# Residue swaps in a minibinder against the cyclin-dependent kinases regulatory subunit

The target is a cyclin-dependent kinases regulatory subunit from Ascomycota.

Target sequence: MATTAKNTAALVSSPPSRKNARSVRSLTDAERARLEEFAELIHYSPRYSDDSHEYRHVMLPKQMLKVIPKEYFDGDTGTLKILYEEEWRGLGITQSLGWEHYETHVPEPWILLFRRSK

Starting minibinder: MKEYEIEIENEKYILVADVDRSITSFEVYPVKIYDLNGNLVKEREALISVRKGELPLYLPFGGGKVYYFRLPLQ

Modelled complex:
Amino acid sequence: MATTAKNTAALVSSPPSRKNARSVRSLTDAERARLEEFAELIHYSPRYSDDSHEYRHVMLPKQMLKVIPKEYFDGDTGTLKILYEEEWRGLGITQSLGWEHYETHVPEPWILLFRRSK
Amino acid sequence: MKEYEIEIENEKYILVADVDRSITSFEVYPVKIYDLNGNLVKEREALISVRKGELPLYLPFGGGKVYYFRLPLQ
């Protein structure tokens, strides 16, 4: 028995900002101390894959966004920029080597999208 | 097992998944993607969660891109 569900949301993840290559913005000791409070609240999705990449989502507690440096946000969209490895590790995200933050998730800006080549 | 009509890059497909509605966080489910003629086009792992009134679903379709859908839970 076939059931056809209505579906109106087909979203493509927003493209990463490619405006300018930027240098790593390292956290100060004070910023690290404030962010450390949230490390145990960070949630990691299971990995999922296609023929070329593995993917994972990292979900930050919403209150954490208030203490992330303003320089980590895209002024045009209000979401996080694509972060360099040093930057997202500095937020307290722990994952093995090879993962890259590849796209912003506008509908739920506390969710970071990661991928790694297979 | 549920079927959902979806649209990717102006093409329509049928996504088929059997989601456990008791989940409270993201889980990976196998999904099958058919064209409108009933031909299987792709088999994928999708990241799915259950929220009130909707089924958030992240579908890798190739090329390093992931598509986001908010499907009706019902």
């Amino acid at each position: 028995m076939a059931t056809t569900a209505k579906n109106t949301a087909a979203l493509v993840s927003s493209p990463p900002s490619r405006k300018n290559a930027r240098s790593v913005r390292s956290l100060t000791d004070a910023e690290r101390a404030r962010l450390e409070e949230f490390a145990e609240l960070i949630h990691y999705s299971p990995r999922y894959s296609d023929d070329s990449h593995e993917y994972r989502h990292v979900m930050l507690p919403k209150q954490m966004l208030k203490v992330i440096p303003k320089e980590y946000f895209d002024g045009d969209t209000g979401t996080l920029k694509i972060l360099y490895e040093e930057e997202w590790r500095g937020l307290g995200i722990t994952q093995s080597l090879g993962w890259e933050h590849y796209e912003t998730h506008v509908p739920e800006p506390w969710i970071l999208l990661f991928r790694r080549s297979k | 097992m549920k079927e959902y009509e979806i649209e990717i890059e102006n093409e329509k497909y049928i996504l088929v998944a059997d989601v456990d509605r008791s989940i409270t966080s993201f889980e990976v489910y196998p999904v099958k993607i058919y064209d409108l003629n009933g031909n299987l086009v792709k088999e994928r792992e999708a990241l799915i969660s259950v929220r009130k009134g909707e089924l958030p679903l992240y579908l890798p379709f190739g090329g390093g891109k992931v598509y986001y859908f908010r499907l009706p839970l019902q």

Every structure and every outcome described here was computed; none was measured in a laboratory.

## Glutamate 45 to aspartate, arginine 70 to valine

This design made two swaps in the starting binder: glutamate 45 to aspartate on strand 4, and arginine 70 to valine on strand 6. Together they were predicted to be neutral, so the starting binder stayed the running best.

Glu45 had hydrogen-bonded through its side chain to the target's Ser49, reaching both that residue's side chain and its backbone. The shorter Asp45 made only slight contact with the target's Tyr48 and Ser49. Arg70 had been a marginal contact, and so was Val70. Keeping the acid's charge may have helped offset the lost hydrogen bonds, though the contacts don't settle that.

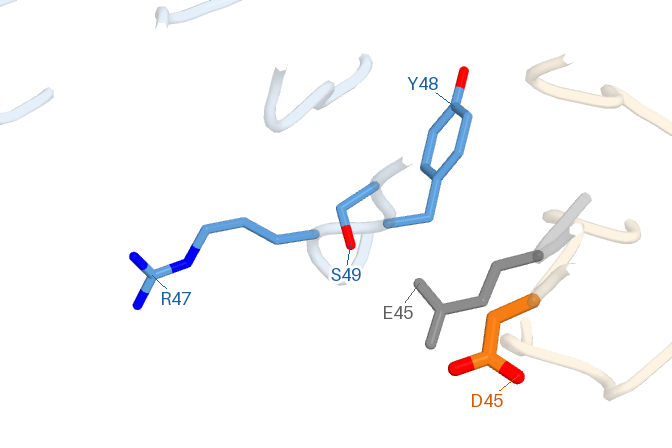
Close-up of glutamate 45 to aspartate, with the old side chain gray, the new one orange, and the target's Arg47, Tyr48 and Ser49 in blue. These views use one predicted model apiece and draw its polar contacts as dashes; the description keeps to bonds found in a majority of the models.

## Valine 28 to alanine, leucine 47 to valine, phenylalanine 69 to isoleucine, leucine 71 to methionine

Four hydrophobic residues changed at once here: valine 28 to alanine, leucine 47 to valine, phenylalanine 69 to isoleucine and leucine 71 to methionine. The set scored below the running best, which stayed as it was.

On strand 3, Val28 had rested against the target's Pro46 and Tyr48; Ala28 kept only a light touch on Pro46. On strand 4, Val47 still met the target's Tyr48 and His57 but lost Ser45. On strand 6, Ile69 gained a contact with the target's Ala9, while Met71 mostly let go of Asn7. Smaller side chains at 28 and 47 probably filled the surface less well, but the four effects can't be separated.

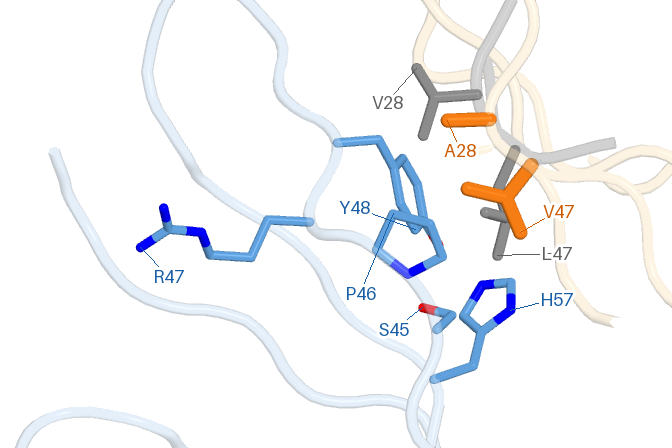
Close-up of leucine 47 to valine and valine 28 to alanine, with the target's Ser45, Pro46, Arg47, Tyr48 and His57.

## Valine 28 to aspartate, tyrosine 58 to histidine, glycine 62 to arginine, valine 66 to tryptophan

The next set was valine 28 to aspartate, tyrosine 58 to histidine, glycine 62 to arginine and valine 66 to tryptophan. It was strongly disfavored by the calculation, and the running best was kept.

The model gave no binding arrangement reliable enough to read, so only the old contacts can be discussed. Val28 and Val66 had both sat against the target's Tyr48, with Val66 also meeting Tyr55. Tyr58, on strand 5, had touched Tyr48, His57 and His105 and hydrogen-bonded to His105 and Glu108. Gly62 was at the margin. A charged aspartate is likely a poor replacement for valine on a nonpolar patch, but any of the four swaps could have done the damage.

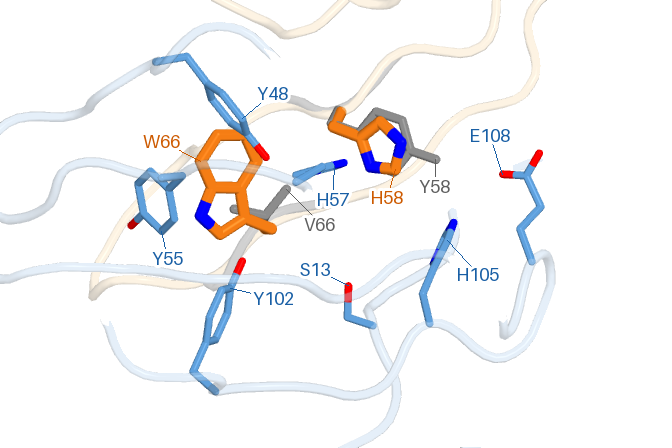
Close-up of tyrosine 58 to histidine and valine 66 to tryptophan, laid onto the earlier design's pose, with the target's Ser13, Tyr48, Tyr55, His57, Tyr102, His105 and Glu108.

## Lysine 12 to arginine, serine 49 to arginine, tyrosine 58 to phenylalanine, tyrosine 68 to tryptophan

This design combined lysine 12 to arginine, serine 49 to arginine, tyrosine 58 to phenylalanine and tyrosine 68 to tryptophan. It was expected to be a stronger binder, and all four swaps were carried forward in a new running best.

On strand 4, Ser49 had made no steady contact, whereas Arg49 formed a salt bridge with the target's Glu108. Phe58 gave up its predecessor's hydrogen bonds and its contact with Tyr48, but stayed against His57 and His105. On strand 6, Trp68 kept the target's His105 and Pro107 and added Leu11. Residue 12 touched nothing steadily before or after. The new pairing of opposite charges is a plausible contributor, though no single swap was isolated.

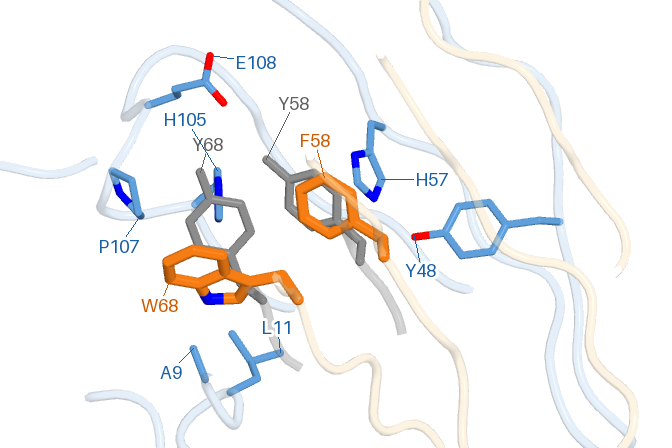
Close-up of tyrosine 68 to tryptophan and tyrosine 58 to phenylalanine, with the target's Ala9, Leu11, Tyr48, His57, His105, Pro107 and Glu108.

## Isoleucine 6 to valine, glutamate 45 to glutamine, tyrosine 67 to histidine, phenylalanine 69 to histidine

Here isoleucine 6 became valine, glutamate 45 became glutamine, and tyrosine 67 and phenylalanine 69 both became histidine. The combination was predicted to bind much worse, leaving the running best in place.

No dependable interface came out of the model. Beforehand, Glu45 had held the target's Ser49 by hydrogen bonds, while Ile6, Tyr67 and Phe69 had only grazed Thr8, Leu11 and Ala9. Glutamine is about the size of glutamate but uncharged, so the lost charge may matter; the two histidines are equally open to suspicion.

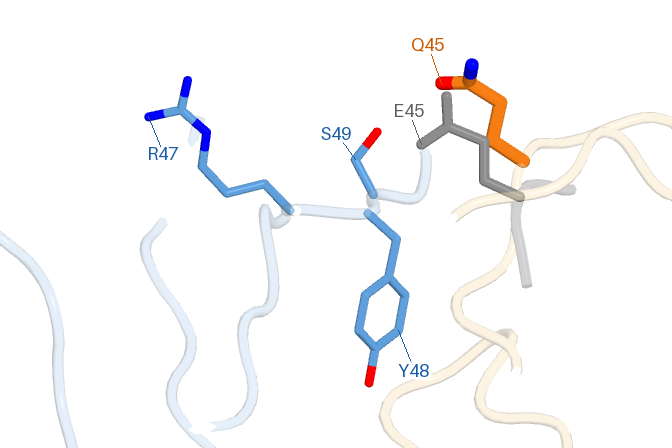
Close-up of glutamate 45 to glutamine, laid onto the earlier design's pose, with the target's Arg47, Tyr48 and Ser49.

## Isoleucine 6 to asparagine, glutamate 45 to asparagine

Two swaps to the same residue were tried together: isoleucine 6 to asparagine on strand 1 and glutamate 45 to asparagine on strand 4. This design scored far below the running best, which did not change.

Again the predicted arrangement was too uncertain to interpret. Ile6 had made only slight contact with the target's Thr8, and Glu45 had carried the hydrogen bonds to Ser49. Asn45 is shorter than glutamate and has no charge, which could weaken that attachment. The polar residue at 6 may also have been costly, and this pair can't tell the two apart.

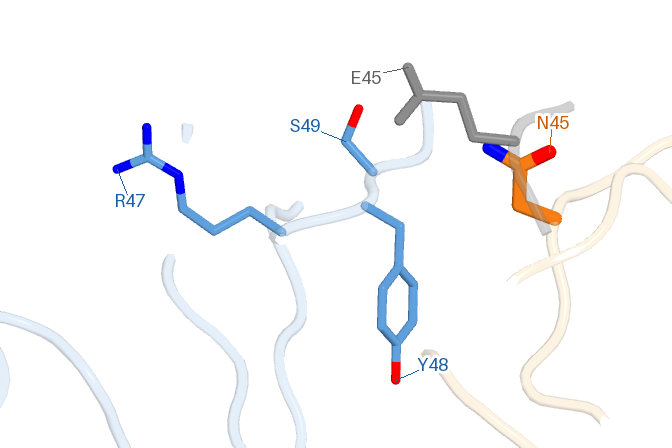
Close-up of glutamate 45 to asparagine, with the target's Arg47, Tyr48 and Ser49.

## Arginine 49 to tyrosine, phenylalanine 58 to asparagine

This pair revisited two positions: arginine 49 to tyrosine and phenylalanine 58 to asparagine. It was predicted to be severely deleterious, and the running best held.

This time the interface could be read. Tyr49 replaced the salt bridge to the target's Glu108 with a hydrogen bond to the same residue. Asn58 touched Tyr48 and His57 but no longer reached His105. Elsewhere, Glu5 and Phe69 gained contacts with the target's Ala5 and Asn7, without rescuing the score. A small polar side chain probably suits the histidine-lined spot less than an aromatic ring, though the loss of positive charge at 49 may share the blame.

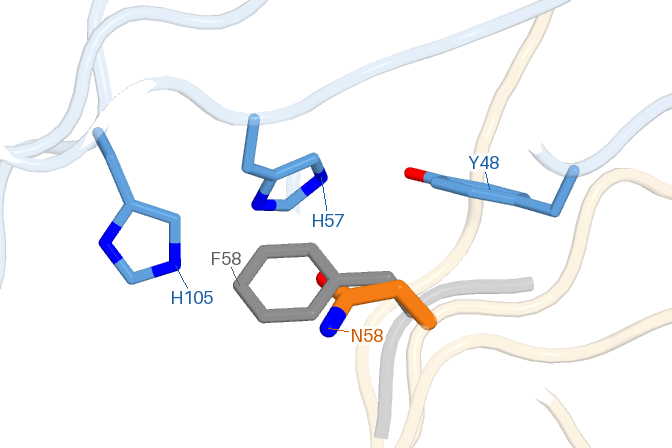
Close-up of phenylalanine 58 to asparagine, with the target's Tyr48, His57 and His105.

## Glutamate 3 to asparagine, glutamate 5 to arginine, phenylalanine 69 to histidine, proline 72 to isoleucine

Four swaps near the target's N-terminal stretch came next: glutamate 3 to asparagine, glutamate 5 to arginine, phenylalanine 69 to histidine and proline 72 to isoleucine. They were heavily disfavored by the calculation, so none was kept.

The model offered no trustworthy pose for the result. In the running best, Glu3 had rested on the target's Ala2 and Pro72 on Lys6, while Glu5 and Phe69 had made slight contacts nearby. Reversing the charge at 5, close to a lysine, may have been unfavorable, but the old contacts don't identify the main culprit.

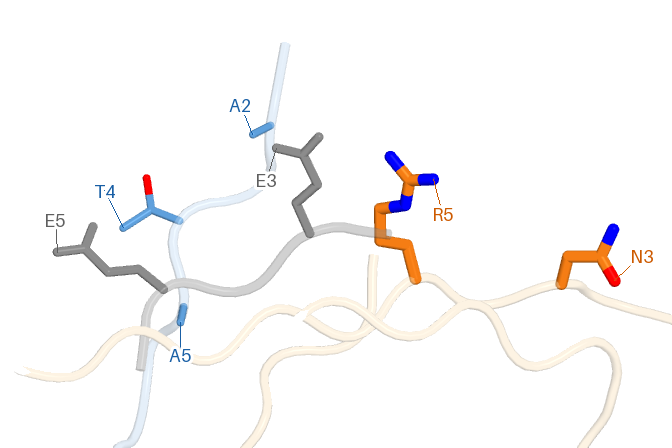
Close-up of glutamate 3 to asparagine and glutamate 5 to arginine, laid onto the earlier design's pose, with the target's Ala2, Thr4 and Ala5.

## Leucine 36 to methionine, proline 56 to asparagine

This design paired leucine 36 to methionine, in a loop, with proline 56 to asparagine on strand 5. It scored above the running best and replaced it, carrying both swaps forward.

The contacts explain little. Residue 36 met nothing on the target before or after. Asn56 made a faint contact with the target's Glu108 where Pro56 had made none, and Trp68 lost its contact with Leu11. The benefit may come from within the binder itself, but that is only a guess.

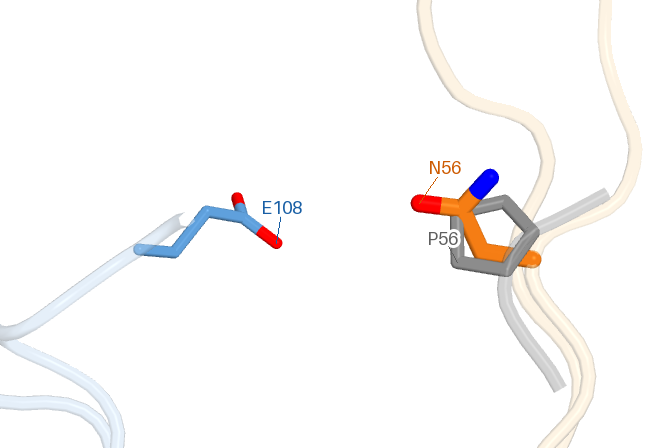
Close-up of proline 56 to asparagine, with the target's Glu108.

## Glutamate 3 to arginine, tyrosine 4 to histidine, isoleucine 6 to valine, tryptophan 68 to tyrosine

Three strand 1 swaps, glutamate 3 to arginine, tyrosine 4 to histidine and isoleucine 6 to valine, were joined by tryptophan 68 to tyrosine. The calculation put this design level with the running best, which was retained.

Tyr4 had sat against the target's Thr3; His4 made no steady contact, and neither did Arg3. Val6 remained marginal. Tyr68 kept the target's His105 but lost Pro107, and Arg51 no longer lay against Glu108. An aromatic ring was preserved at 68, which may be why the thinner contact list carried no clear predicted cost.

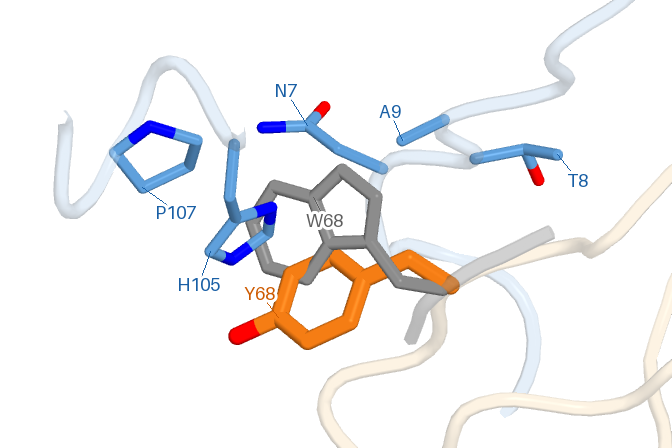
Close-up of tryptophan 68 to tyrosine, with the target's Asn7, Thr8, Ala9, His105 and Pro107.

## Glutamate 5 to arginine, phenylalanine 26 to valine, arginine 44 to methionine, leucine 47 to phenylalanine

The swaps here were glutamate 5 to arginine, phenylalanine 26 to valine, arginine 44 to methionine and leucine 47 to phenylalanine. The outcome was a much weaker expected binder, and the running best stood.

Nothing in the modelled interface was firm enough to read. What was at stake is clearer: Phe26, in a loop, had covered the target's Ser45, Met59 and Ile111; Leu47 had met Ser45, Tyr48 and His57; and Arg44 had lain against Asp50. Methionine removes a positive charge beside that aspartate, a likely loss, but four simultaneous changes leave the cause open.

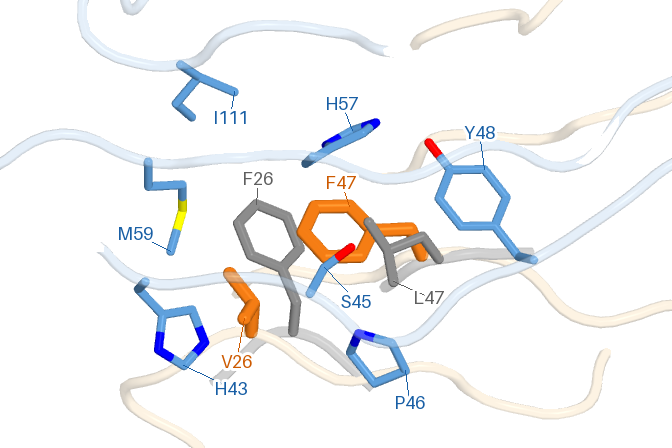
Close-up of leucine 47 to phenylalanine and phenylalanine 26 to valine, with the target's His43, Ser45, Pro46, Tyr48, His57, Met59 and Ile111.

## Phenylalanine 26 to leucine, leucine 71 to methionine

With phenylalanine 26 to leucine and leucine 71 to methionine, only two side chains changed. Even so, the design was predicted to bind far worse, and neither swap was adopted.

Leu26 still met the target's Met59 and picked up His57, but it lost Ser45 and Ile111. Met71 only brushed Asn7, where Leu71 had sat against Ala5. Leucine is smaller than phenylalanine and lacks its ring, so it probably covers this nonpolar patch less fully. How much of the drop belongs to position 71 is unknown.

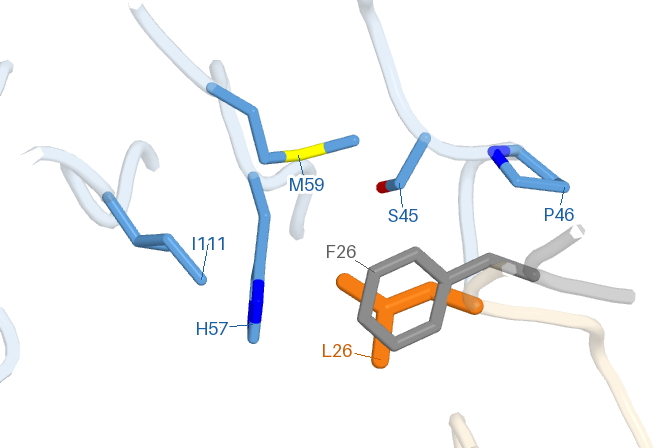
Close-up of phenylalanine 26 to leucine, with the target's Ser45, Pro46, His57, Met59 and Ile111.

## Isoleucine 6 to leucine, isoleucine 8 to leucine, arginine 44 to serine, arginine 70 to glutamate

This design took isoleucine 6 and isoleucine 8 to leucine, arginine 44 to serine and arginine 70 to glutamate. It was disfavored by the calculation, and the running best remained.

Ser44 still touched the target's Asp50, but without arginine's positive charge, which is one likely weakness. Residues 6, 8 and 70 were marginal or out of contact throughout. Phe26, itself unchanged, lost the target's Met59 and Ile111, and Arg51 lost its packing against Glu108. New contacts from Phe58 to Tyr48 and Leu113 did not make up the difference.

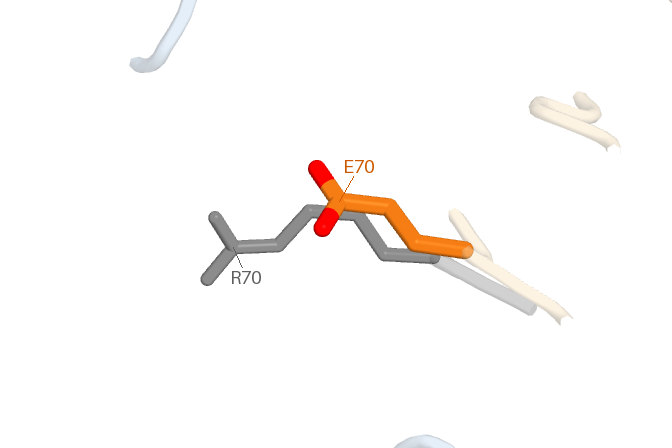
Close-up of arginine 70 to glutamate, where no target residue is close enough to be drawn.

## Phenylalanine 58 to leucine, phenylalanine 69 to isoleucine

Two phenylalanines were replaced: 58 with leucine and 69 with isoleucine. The pair scored far below the running best, which was left alone.

The binder shifted on the target. Leu58 met Tyr48 and His57 but not His105, while Ile69 gained Ala9. Phe26 moved off Met59 and Ile111 toward His57, and Arg44 lost Asp50. Leucine is nonpolar but not aromatic, suggesting that greasiness alone doesn't satisfy position 58, although Ile69 may have contributed to the shift.

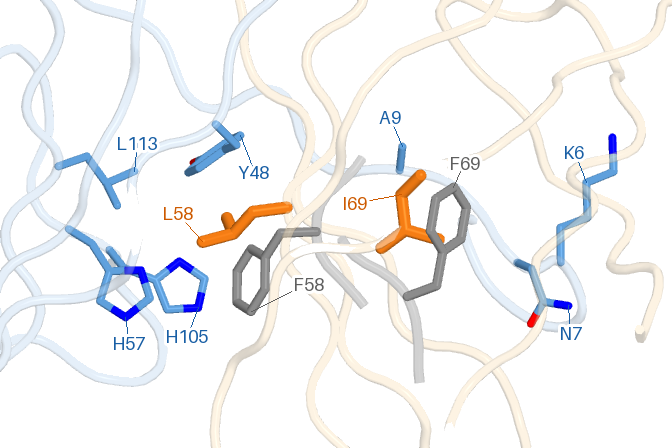
Close-up of phenylalanine 58 to leucine and phenylalanine 69 to isoleucine, with the target's Lys6, Asn7, Ala9, Tyr48, His57, His105 and Leu113.

## Valine 28 to isoleucine, phenylalanine 58 to threonine, glycine 64 to lysine, lysine 65 to phenylalanine

This set held valine 28 to isoleucine, phenylalanine 58 to threonine, glycine 64 to lysine and lysine 65 to phenylalanine. It was predicted to be strongly deleterious, and the running best was unchanged.

No clear binding pose emerged. Previously, Val28 had met the target's Pro46 and Tyr48, Phe58 had met His57 and His105, and the backbone of Gly64 had hydrogen-bonded to Arg115. Lys65 was marginal. Threonine's small, partly polar side chain is a probable weak point at 58, but the other three swaps can't be cleared.

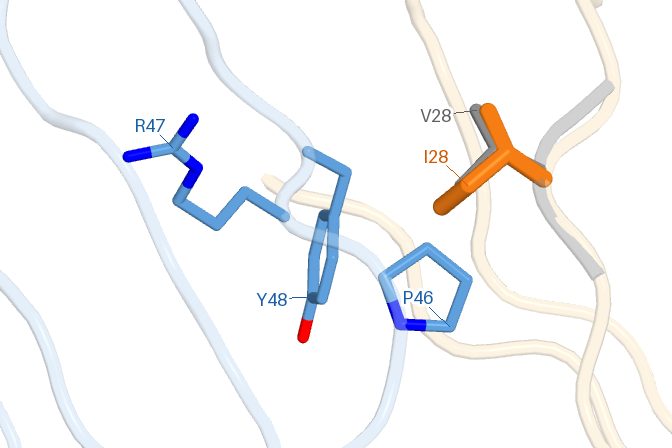
Close-up of valine 28 to isoleucine, with the target's Pro46, Arg47 and Tyr48.

## Glutamate 3 to lysine, tryptophan 68 to tyrosine

Glutamate 3 to lysine was tried with a repeat of tryptophan 68 to tyrosine. The result was predicted to be neutral, so the running best was not replaced.

Lys3 formed backbone hydrogen bonds with the target's Thr3. Tyr68 paired through its backbone with Ala10 and touched Leu11 and His105, but gave up Pro107. Arg51 lost its packing on Glu108. These gains and losses may roughly cancel, in keeping with the earlier neutral result for tyrosine at 68.

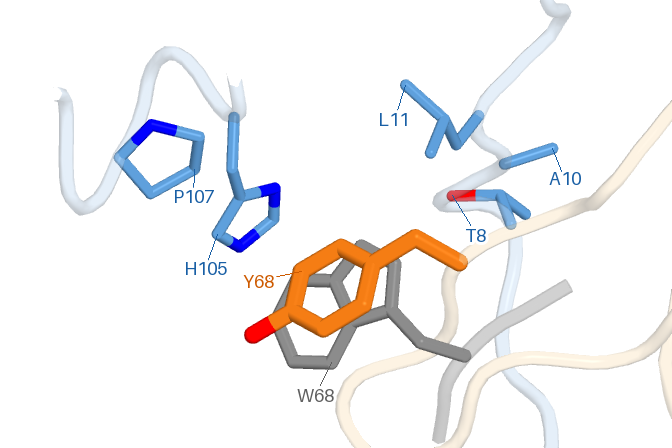
Close-up of tryptophan 68 to tyrosine, with the target's Thr8, Ala10, Leu11, His105 and Pro107.

## Tyrosine 4 to phenylalanine, proline 72 to aspartate

The pair here was tyrosine 4 to phenylalanine, on strand 1, and proline 72 to aspartate, near the C-terminus. It was expected to be a weaker binder than the running best, and was not kept.

Phe4 moved from the target's Thr3 to Ala5. Pro72 had also rested on Thr3, and Asp72 made no steady contact. Exchanging a nonpolar residue for a charged one probably cost that small contact, though the change at 4 may have played a part.

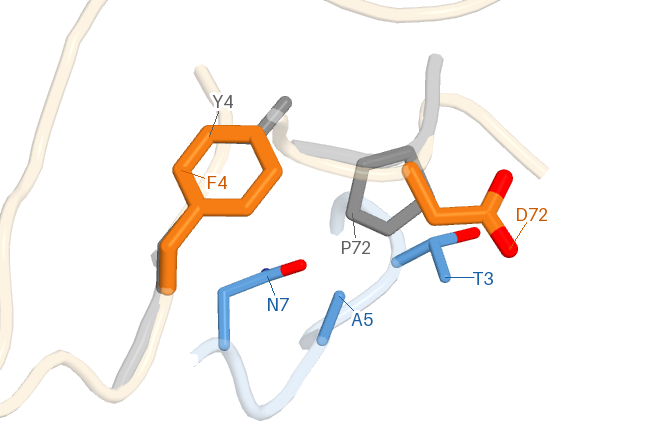
Close-up of tyrosine 4 to phenylalanine and proline 72 to aspartate, with the old binder laid onto the new pose and the target's Thr3, Ala5 and Asn7.

## The overall best design

The best design overall was the one that introduced methionine 36 and asparagine 56 on top of arginine 12, arginine 49, phenylalanine 58 and tryptophan 68. It is predicted to bind far better than the starting binder.

Final minibinder: MKEYEIEIENERYILVADVDRSITSFEVYPVKIYDMNGNLVKEREALIRVRKGELNLFLPFGGGKVYWFRLPLQ

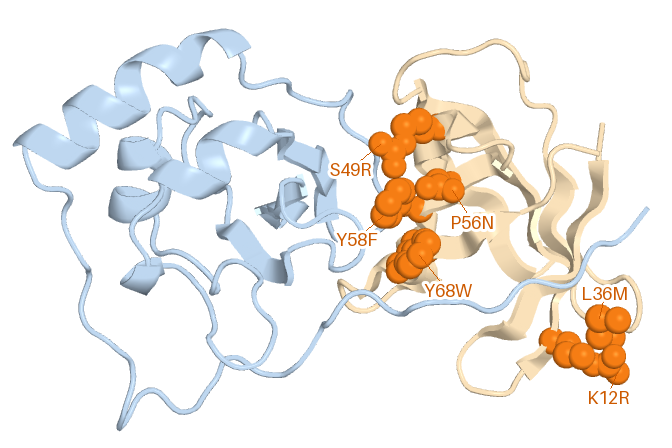
The whole final complex, with the target pale blue, the binder pale orange, and the side chains that differ from the start as orange spheres.

## What this target wants from a binder

The predictions favor a flat aromatic residue at 58, against the target's His57 and His105. Phenylalanine was in the best design, while histidine, asparagine, leucine and threonine all appeared in designs that fell far behind. Position 68 also suits an aromatic: tryptophan is in the best design, and tyrosine was level with it twice.

Around the target's Ser45, Pro46, Tyr48, Met59 and Ile111, they favor keeping Phe26, Val28 and Leu47. Every replacement tried there, larger or smaller, came in a losing design, but always alongside other swaps.

Charge matters at the edges. Arginine at 49 and 51 faces the target's Glu108, and arginine at 44 faces Asp50. At 45, an acid beside Ser49 looks safest: aspartate was tolerated, while glutamine and asparagine appeared only in much weaker designs.

Along the target's N-terminal stretch, position 3 tolerated arginine and lysine, but arginine at 5 was in two heavily disfavored sets. Leu71 and Pro72 are also best left alone. What to avoid, then, is polar or undersized residues at 58, an uncharged residue at 45, and trimming of the hydrophobic patch, with the caution that most of these lessons come from swaps made together.